# An antibody Fv against a Leptospirillum helix-turn-helix protein

Let's begin with an isoleucine. It sits on a loop of our target, a helix-turn-helix domain-containing protein from Leptospirillum, and the starting antibody gathers aliphatic and aromatic side chains around it.

Here is the target: MGCEMRKLKEGEIREEDIPLPVGLRIVARKLGVAYETVRFRIKNRQWHKLPPLFRTGPGGDWKCDPRDLDEFVRKMRGGAA

And here is the starting Fv: VH: QVQLVQSGAEVKKPGSSVKVSCKASGGTISIYWISWVRQAPGQGLEWMGWIMSLYSATNYAQKFQGRVIITADESSNTAYMELNSLKSEDTAVYYCAKRAYYGEDSSSFYSRNAFDIWGQGTMVTVSS VL: DIVLTQTPLSLPVSLGDQASISCRSSQSLLQYDGNNYLHWYLQKPGQSPKLLIYKASNRYSGVPDRFSGSGSGTDFTLKISRVEAEDLGVYFCSQELYYEKVTFGAGTKLELK

Backbone model:
Amino acid sequence: MGCEMRKLKEGEIREEDIPLPVGLRIVARKLGVAYETVRFRIKNRQWHKLPPLFRTGPGGDWKCDPRDLDEFVRKMRGGAA
Amino acid sequence: QVQLVQSGAEVKKPGSSVKVSCKASGGTISIYWISWVRQAPGQGLEWMGWIMSLYSATNYAQKFQGRVIITADESSNTAYMELNSLKSEDTAVYYCAKRAYYGEDSSSFYSRNAFDIWGQGTMVTVSS
Amino acid sequence: DIVLTQTPLSLPVSLGDQASISCRSSQSLLQYDGNNYLHWYLQKPGQSPKLLIYKASNRYSGVPDRFSGSGSGTDFTLKISRVEAEDLGVYFCSQELYYEKVTFGAGTKLELK
Repeated sequence: MGCEMRKLKEGEIREEDIPLPVGLRIVARKLGVAYETVRFRIKNRQWHKLPPLFRTGPGGDWKCDPRDLDEFVRKMRGGAA
Repeated sequence: QVQLVQSGAEVKKPGSSVKVSCKASGGTISIYWISWVRQAPGQGLEWMGWIMSLYSATNYAQKFQGRVIITADESSNTAYMELNSLKSEDTAVYYCAKRAYYGEDSSSFYSRNAFDIWGQGTMVTVSS
Repeated sequence: DIVLTQTPLSLPVSLGDQASISCRSSQSLLQYDGNNYLHWYLQKPGQSPKLLIYKASNRYSGVPDRFSGSGSGTDFTLKISRVEAEDLGVYFCSQELYYEKVTFGAGTKLELK
């Protein structure tokens, strides 16, 4: 029973409440596709088939906020019944 | 509750640099997606880049790549935008803005929310 | 790059008029989640922009119900049912579909005749 779902006010949020970002292998696992499929979508700029991604500076690894990943999966699979 | 307060107006010569500050109160700068947006006199809004410093993430608009540096200092709760090699066309009001942390419908992406809080703006005038 | 084209650039009105502002995107802003990632801001004279409408049609907290957003894909409209003095200023649409770039329309100045 998840009745403790109160959203924190922005002033109450601490760094420790923020999940660590995840890499492309976890993105692929959550999407149910091969890692190579995720890399293909990035290379071909198929951003509409990916959760929001970011990089850790120029030339850095691709990362995703796991909350955005979960929301993307939910929206993709929870569309119109 | 969250407020973004920016540093004061600056007058600069061509070729110099400017560093504008954006201090958060009522929130923690390092957990927000902070964008910098400028507006030349009588003109529209131009996005320059963003930072999310907890994730060590930055992104710059291609027009400003190589001239802009966006940073954040957790200890002072302040984000910064530095623009180098100033030209007269860089005369503008510079805004910092944060993305809304929560979407009202709970289905919003944390890194795609609209800009809900803006700083008051910092006028930077570049003249010879 | 995604280009947002606003029309008109200037919209003279009398107080109490209806107003309609268009924003057209060079690419669809409709995501797989069924949302259009287009937002509307109002910048009053001498002020910072303020959020009005997020994701095409949702009024931000505190925005009067005389403001409504509509549209999907590439064509979006902001309507004001009865213009009040505090509604005067410049309206901007923005897109945030791809995190690499945020772009704004050129703005529509809502001003008295």

Every structure and binding effect we discuss is predicted by computer, and none is measured at the bench. Numbering runs sequentially along each chain, with no antibody scheme. Binder residues always carry the label heavy or light, and unlabelled residues belong to the target.

Our isoleucine is I18, and against it lie heavy I31, heavy L54, heavy Y55 and heavy Y101. The heavy chain also makes polar contacts with the acidic E10, E15, D65 and D68, while the light chain reaches W47, H48 and K75. Each trial mutates the best design so far, which we call the template, and is compared with it.

## Trial 1: heavy I31L, heavy S111D and light Q31M

Heavy I31, in CDR-H1, rests against I13, E15 and I18. Heavy S111, in CDR-H3, hydrogen bonds to D68 through both backbone and side chain, and light Q31, in CDR-L1, lies against H48.

Predicted affinity is much lower, and the variant cannot be placed reliably on the target. An aspartate facing D68 would probably be repelled, though we cannot separate that from the other mutations.

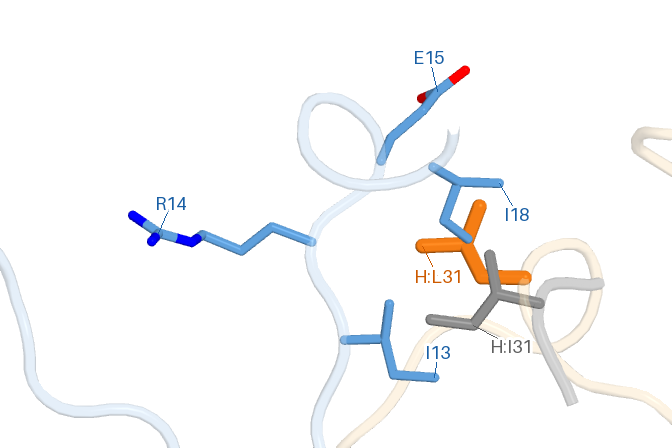
Heavy I31L beside target I13, R14, E15 and I18, with the old side chain gray, the new one orange and target residues blue. Throughout, dashed lines are the polar contacts of just the one model drawn; some don't hold up in repeat predictions, and the text doesn't count them.

## Trial 2: light E100V

Light E100, in CDR-L3, only brushes W47 and W62. Valine replaces its charge with a small, branched hydrocarbon.

The result is a far lower predicted affinity, with no dependable binding geometry. Such faint contacts do not explain so large a loss.

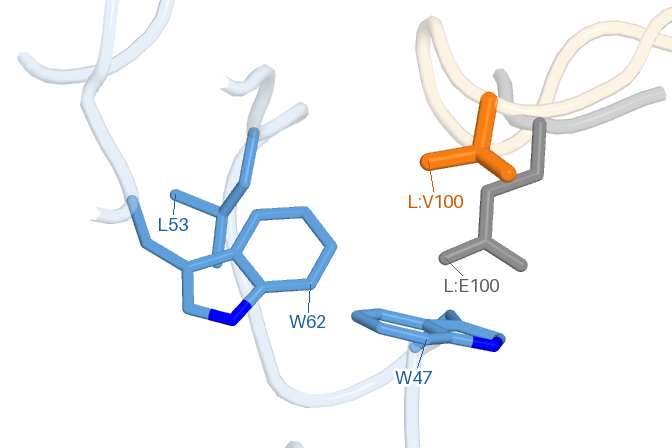
Light E100V with target W47, L53 and W62.

## Trial 3: heavy L54H

In CDR-H2, heavy L54 leans on E15 and I18. Histidine puts a polar ring there.

Predicted affinity falls steeply. The histidine keeps both neighbours and hydrogen bonds to E15, and heavy Y55 gains a bond to R67. However, heavy Y32 leaves E10, and heavy Y102 loses its bond to the L8 backbone. In this template, the distant losses may outweigh the local gains.

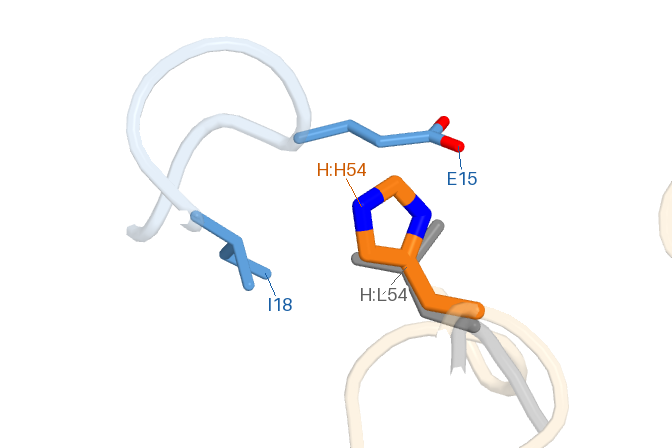
Heavy L54H next to target E15 and I18.

## Trial 4: heavy F109L

Heavy F109, in CDR-H3, just grazes D68. Leucine keeps the position hydrophobic but removes the ring.

Predicted affinity is essentially unchanged, and we keep the template. The leucine finds no lasting contact, which suggests that the ring contributes little at this stage.

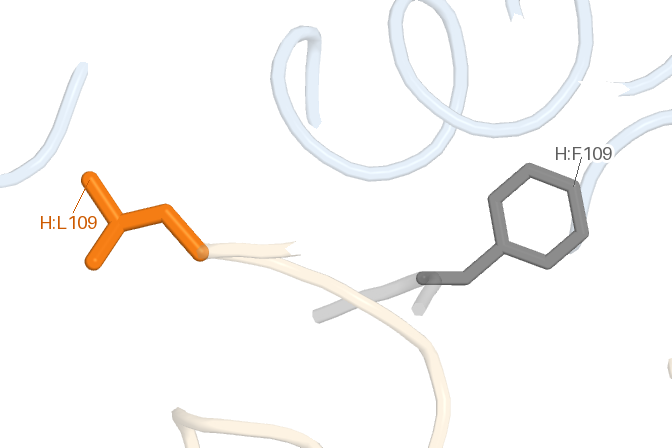
Heavy F109L, with the old binder laid onto the new pose and no target residue close enough to draw.

## Trial 5: heavy Y55P, heavy A100G and heavy S106K

Heavy Y55, in CDR-H2, nestles among I18, P21, F54 and D65, hydrogen bonding to D65 and the P19 backbone. In CDR-H3, heavy A100 skims E10 and heavy S106 skims K7.

This variant comes out far lower in predicted affinity, and no convincing complex emerges. The missing tyrosine is the natural suspect, since proline has neither its reach nor its hydroxyl. A more flexible loop, or a lysine near K7, could also contribute.

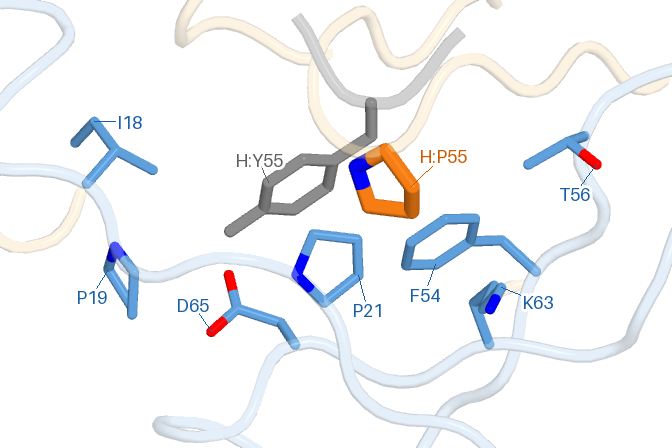
Heavy Y55P laid onto the earlier design's pose, among target residues including I18, P19, P21, F54 and D65.

## Trial 6: heavy L54Y, heavy Y110F and light D33L

Heavy L54, you recall, touches E15 and I18. Heavy Y110, in CDR-H3, sits against D68, and light D33, in CDR-L1, against K75.

Together these mutations lower predicted affinity. Heavy Y54 contacts I18 and bonds to its backbone, heavy F110 lies on R67, and light L33 meets K75 and M76. Meanwhile heavy S30 and heavy I31 let go of E15, and heavy Y32 lets go of E10. The added hydrophobic contact may not repay a looser hold on those glutamates.

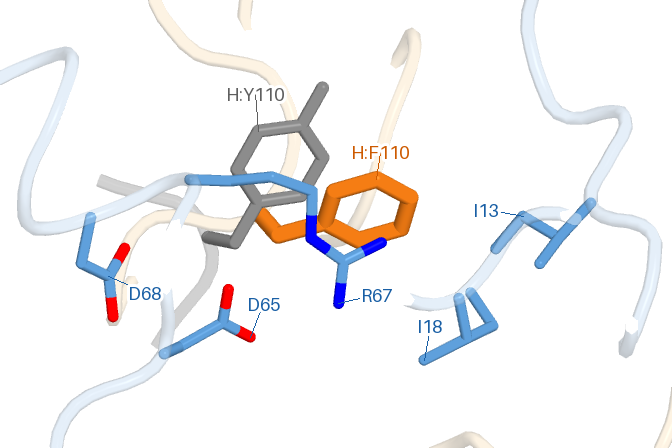
Heavy Y110F with target I13, I18, D65, R67 and D68.

## Trial 7: heavy Y55N

Now heavy Y55 changes alone, in its niche between I18, P21, F54 and D65. Asparagine can also form hydrogen bonds, from a shorter side chain.

We get a much lower predicted affinity, and the Fv's placement becomes uncertain. The likely lesson is that this niche needs a large ring that covers hydrophobic surface while carrying a polar group out to its partners. That would fit the proline variant too.

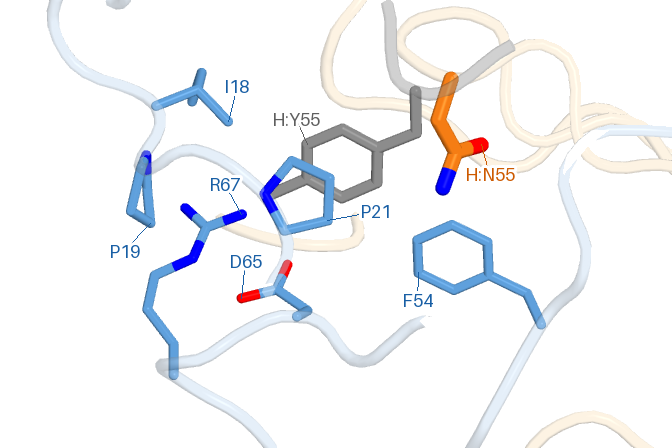
Heavy Y55N laid onto the earlier design's pose, with target I18, P19, P21, F54, D65 and R67.

## Trial 8: heavy F109P

We return to heavy F109 and its glancing contact with D68, this time with proline.

Predicted affinity drops sharply. Like leucine, proline has no stable contact here, but now heavy S30 loses its bond to E15, heavy Y32 leaves E10, and the salt bridge from heavy K98 to E10 breaks. Since leucine is tolerated, the probable cause is proline's constrained backbone reshaping CDR-H3.

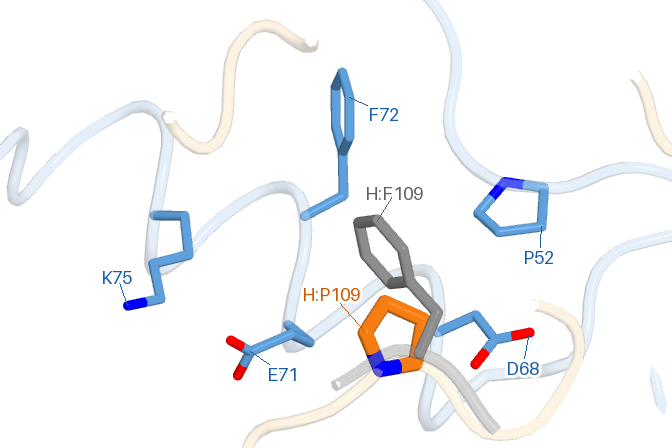
Heavy F109P with target P52, D68, E71, F72 and K75.

## Trial 9: heavy Y110R, heavy R112Y and light Y32I

In CDR-H3, heavy Y110 contacts D68 and heavy R112 contacts P52, and here they swap side chains. Light Y32, in CDR-L1, lies along H48 and K49.

The combination has far lower predicted affinity and no trustworthy docked arrangement. Moving a charge and removing rings from their partners may spoil the fit on both chains, but we cannot single out one mutation.

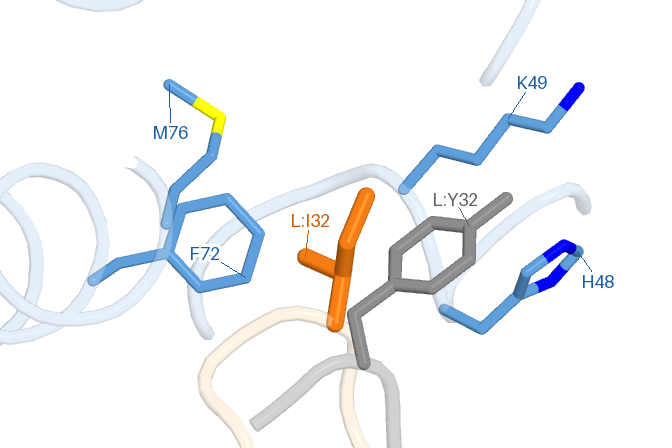
Light Y32I near target H48, K49, F72 and M76.

## Trial 10: heavy S30P, heavy G103Y and heavy F109I

Heavy S30, in CDR-H1, hydrogen bonds to E15. In CDR-H3, heavy G103 has no consistent partner, and heavy F109 hardly reaches D68.

Predicted affinity is much lower, with the binding mode left unresolved. Proline removes the hydroxyl that bonds to E15, and both adding proline and replacing glycine restrict the backbone. Any of these could plausibly disturb the loops.

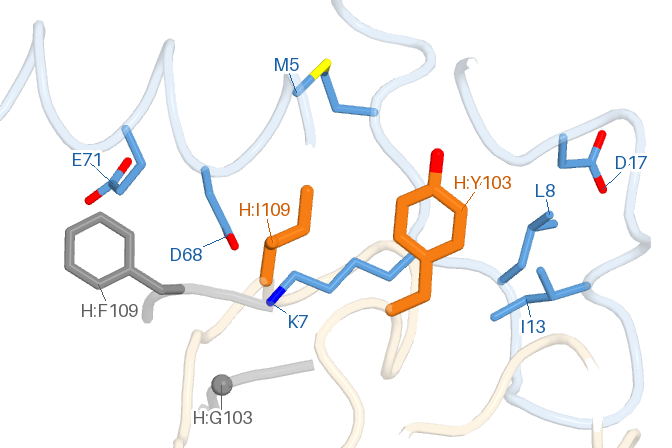
Heavy G103Y and heavy F109I laid onto the earlier design's pose, with target residues including K7, L8, I13, D68 and E71.

## Trial 11: heavy T58V

Heavy T58, in CDR-H2, makes only marginal contact with R55. Valine has nearly the same shape, with a methyl in place of the hydroxyl.

Predicted affinity holds about level, so the template stays. The valine brushes R55 and G57, while heavy Y102 loses its bond to the L8 backbone. Apparently the threonine hydroxyl matters little.

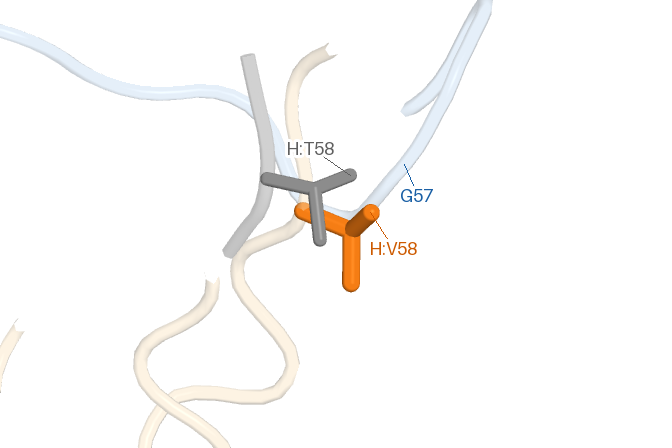
Heavy T58V beside target G57.

## Trial 12: heavy L54N, heavy T58S and heavy Y101L

Heavy L54 covers E15 and I18, and heavy T58 grazes R55. Heavy Y101, in CDR-H3, lies across E10, I13 and I18, bonding to R67 through its side chain and to E10 through its backbone.

Here predicted affinity is far lower, and the complex has no well-defined structure. Leucine cannot reproduce the bond to R67, and asparagine offers I18 less hydrophobic surface. Both are reasonable explanations, though neither is tested alone.

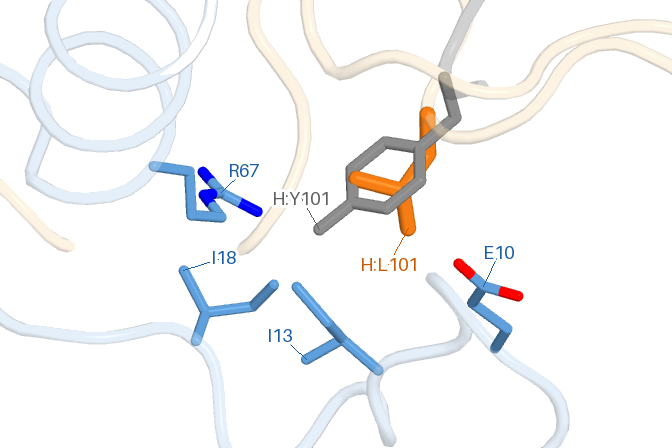
Heavy Y101L among target E10, I13, I18 and R67.

## Trial 13: heavy T58L, heavy E104D and heavy D105S

Heavy T58, barely within reach of R55, becomes leucine. In CDR-H3, heavy E104 shortens and heavy D105 loses its charge; neither has a regular partner on the target.

Predicted affinity is much higher, and this variant becomes the template with all three mutations. Heavy L58 rests on G57, and its backbone hydrogen bonds to the backbone of R55. The two mutated CDR-H3 residues still make no lasting contact. Elsewhere, light Y32 leaves K49, and light K55 is no longer close to the like-charged K75.

Leucine, longer and unbranched at its beta carbon, may settle against this loop in a way that threonine and valine do not. This trial alone cannot assign the credit.

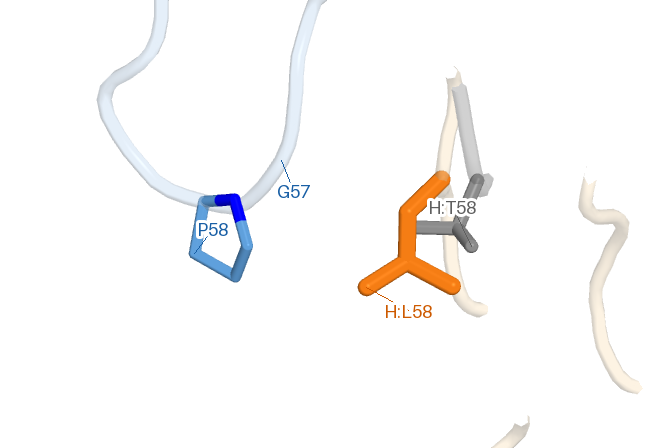
Heavy T58L beside target G57 and P58.

## Trial 14: heavy L54H

On the new template, heavy L54 still leans on E15 and I18, and again it becomes histidine.

This time there is no appreciable change in predicted affinity, and the leucine stays. Histidine touches the same residues, without the bond to E15 or the distant losses of trial 3. Perhaps this template is anchored firmly enough to absorb the change. The cost of a mutation evidently depends on its background.

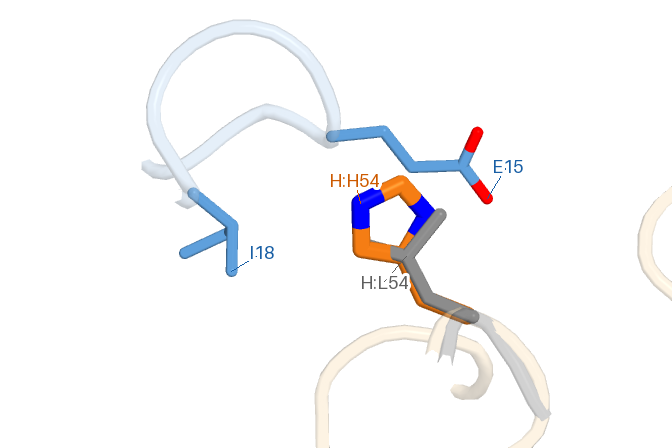
Heavy L54H with target E15 and I18.

## Trial 15: heavy L58T

Heavy L58, which contacts G57 and bonds to the R55 backbone, reverts to threonine. Heavy D104 and heavy S105 remain.

The reversion gives a far lower predicted affinity. Threonine has no steady hold on the target, and the Fv shifts, gaining contacts with D65 and R67 while CDR-H1 loses contacts with E15 and E10. Now we have isolated the leucine: it matters in this template, probably by securing CDR-H2 against the loop at R55. Whether its companion mutations also help remains open.

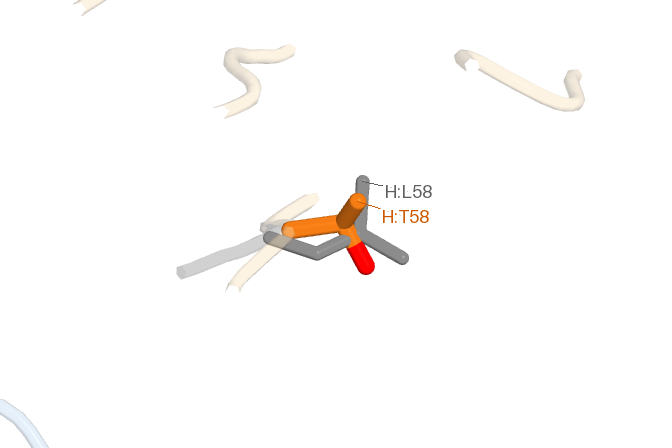
Heavy L58T, with the old binder laid onto the new pose and no target residue near enough to show.

## Trial 16: heavy I31K, heavy F109K and light Y99E

Heavy I31 sits against I13, E15 and I18. In this template, heavy F109 lies among P52, D68, E71 and F72, while light Y99, in CDR-L3, only skims W47. All become charged.

Predicted affinity ends up much lower. Light E99 contacts W47 and forms a salt bridge with R45, but heavy K31 gives up I13 and heavy K109 has no stable partner. The Fv moves, separating heavy L58 from G57 and heavy S30 from E15. Despite the nearby acids, lysines may be poor substitutes for hydrophobic packing here, although the three effects are entangled.

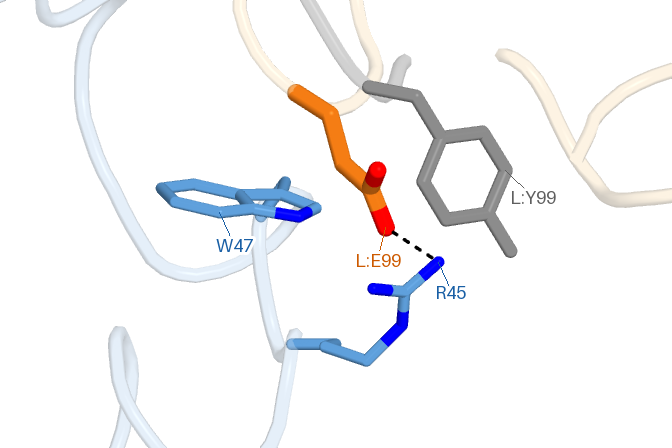
Light Y99E with target R45 and W47.

## Trial 17: heavy A114P

Heavy A114, toward the end of CDR-H3, has no persistent contact with the target. Proline restricts its backbone.

Predicted affinity is higher, and we carry the mutation forward. The proline makes no steady contact either, but light Q31 now meets H48 and light Y32 regains K49. The effect is presumably indirect, perhaps a stiffer loop base that helps position the light chain.

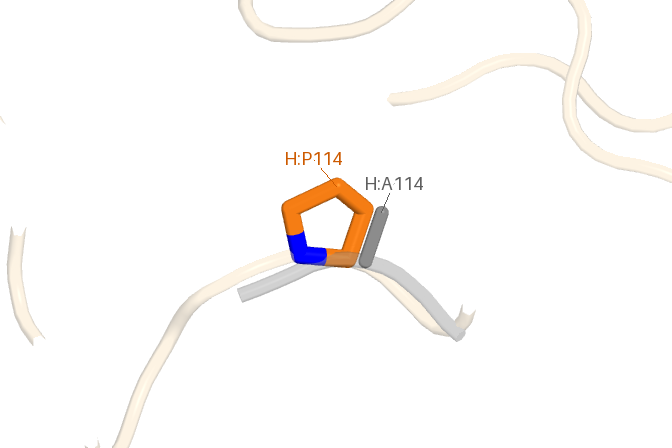
Heavy A114P, with no target residue close enough to draw.

## What this target wants from a binder

The best design overall comes from trial 17. It carries heavy T58L, heavy E104D, heavy D105S and heavy A114P, its interface is modelled with confidence, and its predicted affinity is much higher than that of the starting Fv.

Here is its sequence: VH: QVQLVQSGAEVKKPGSSVKVSCKASGGTISIYWISWVRQAPGQGLEWMGWIMSLYSALNYAQKFQGRVIITADESSNTAYMELNSLKSEDTAVYYCAKRAYYGDSSSSFYSRNPFDIWGQGTMVTVSS VL: DIVLTQTPLSLPVSLGDQASISCRSSQSLLQYDGNNYLHWYLQKPGQSPKLLIYKASNRYSGVPDRFSGSGSGTDFTLKISRVEAEDLGVYFCSQELYYEKVTFGAGTKLELK

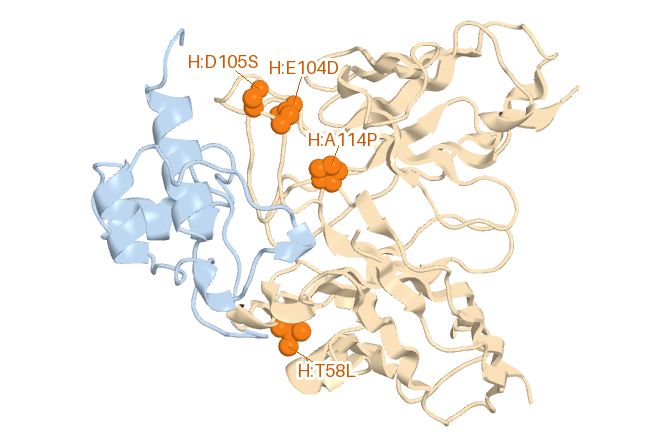
The whole final complex, with the target pale blue, the binder pale orange and the side chains that differ from the start as orange spheres.

So we come back to I18. The predictions favor hydrophobic cover around it, with tyrosines that also reach polar partners. The clearest case is heavy Y55, bonding to D65 and the P19 backbone. Heavy I31 and heavy Y101 look important too, though they change only alongside other mutations. At heavy position 54, leucine is the safer choice, since histidine is tolerated in only one of the templates tested.

The predictions also favor leucine at heavy position 58, whose backbone pairs with R55 and G57 in the final model, and proline at heavy position 114. They favor keeping light E100, which ends up in a salt bridge with R55. Around these, the model retains the polar links from heavy S30 to E15, heavy K98 to E10 and heavy S111 to D68, with aromatic packing from heavy F109 against P52 and F72 and from light chain tyrosines around W47 and H48.

What should you avoid? The predictions argue against shrinking heavy Y55, returning heavy L58 to threonine, replacing light E100 with valine, or putting proline at heavy position 109. More tentatively, they disfavor trading hydrophobic contacts for charges, or pointing an acid at D68. And they favor judging each new hydrogen bond or salt bridge by what happens to the rest of the interface.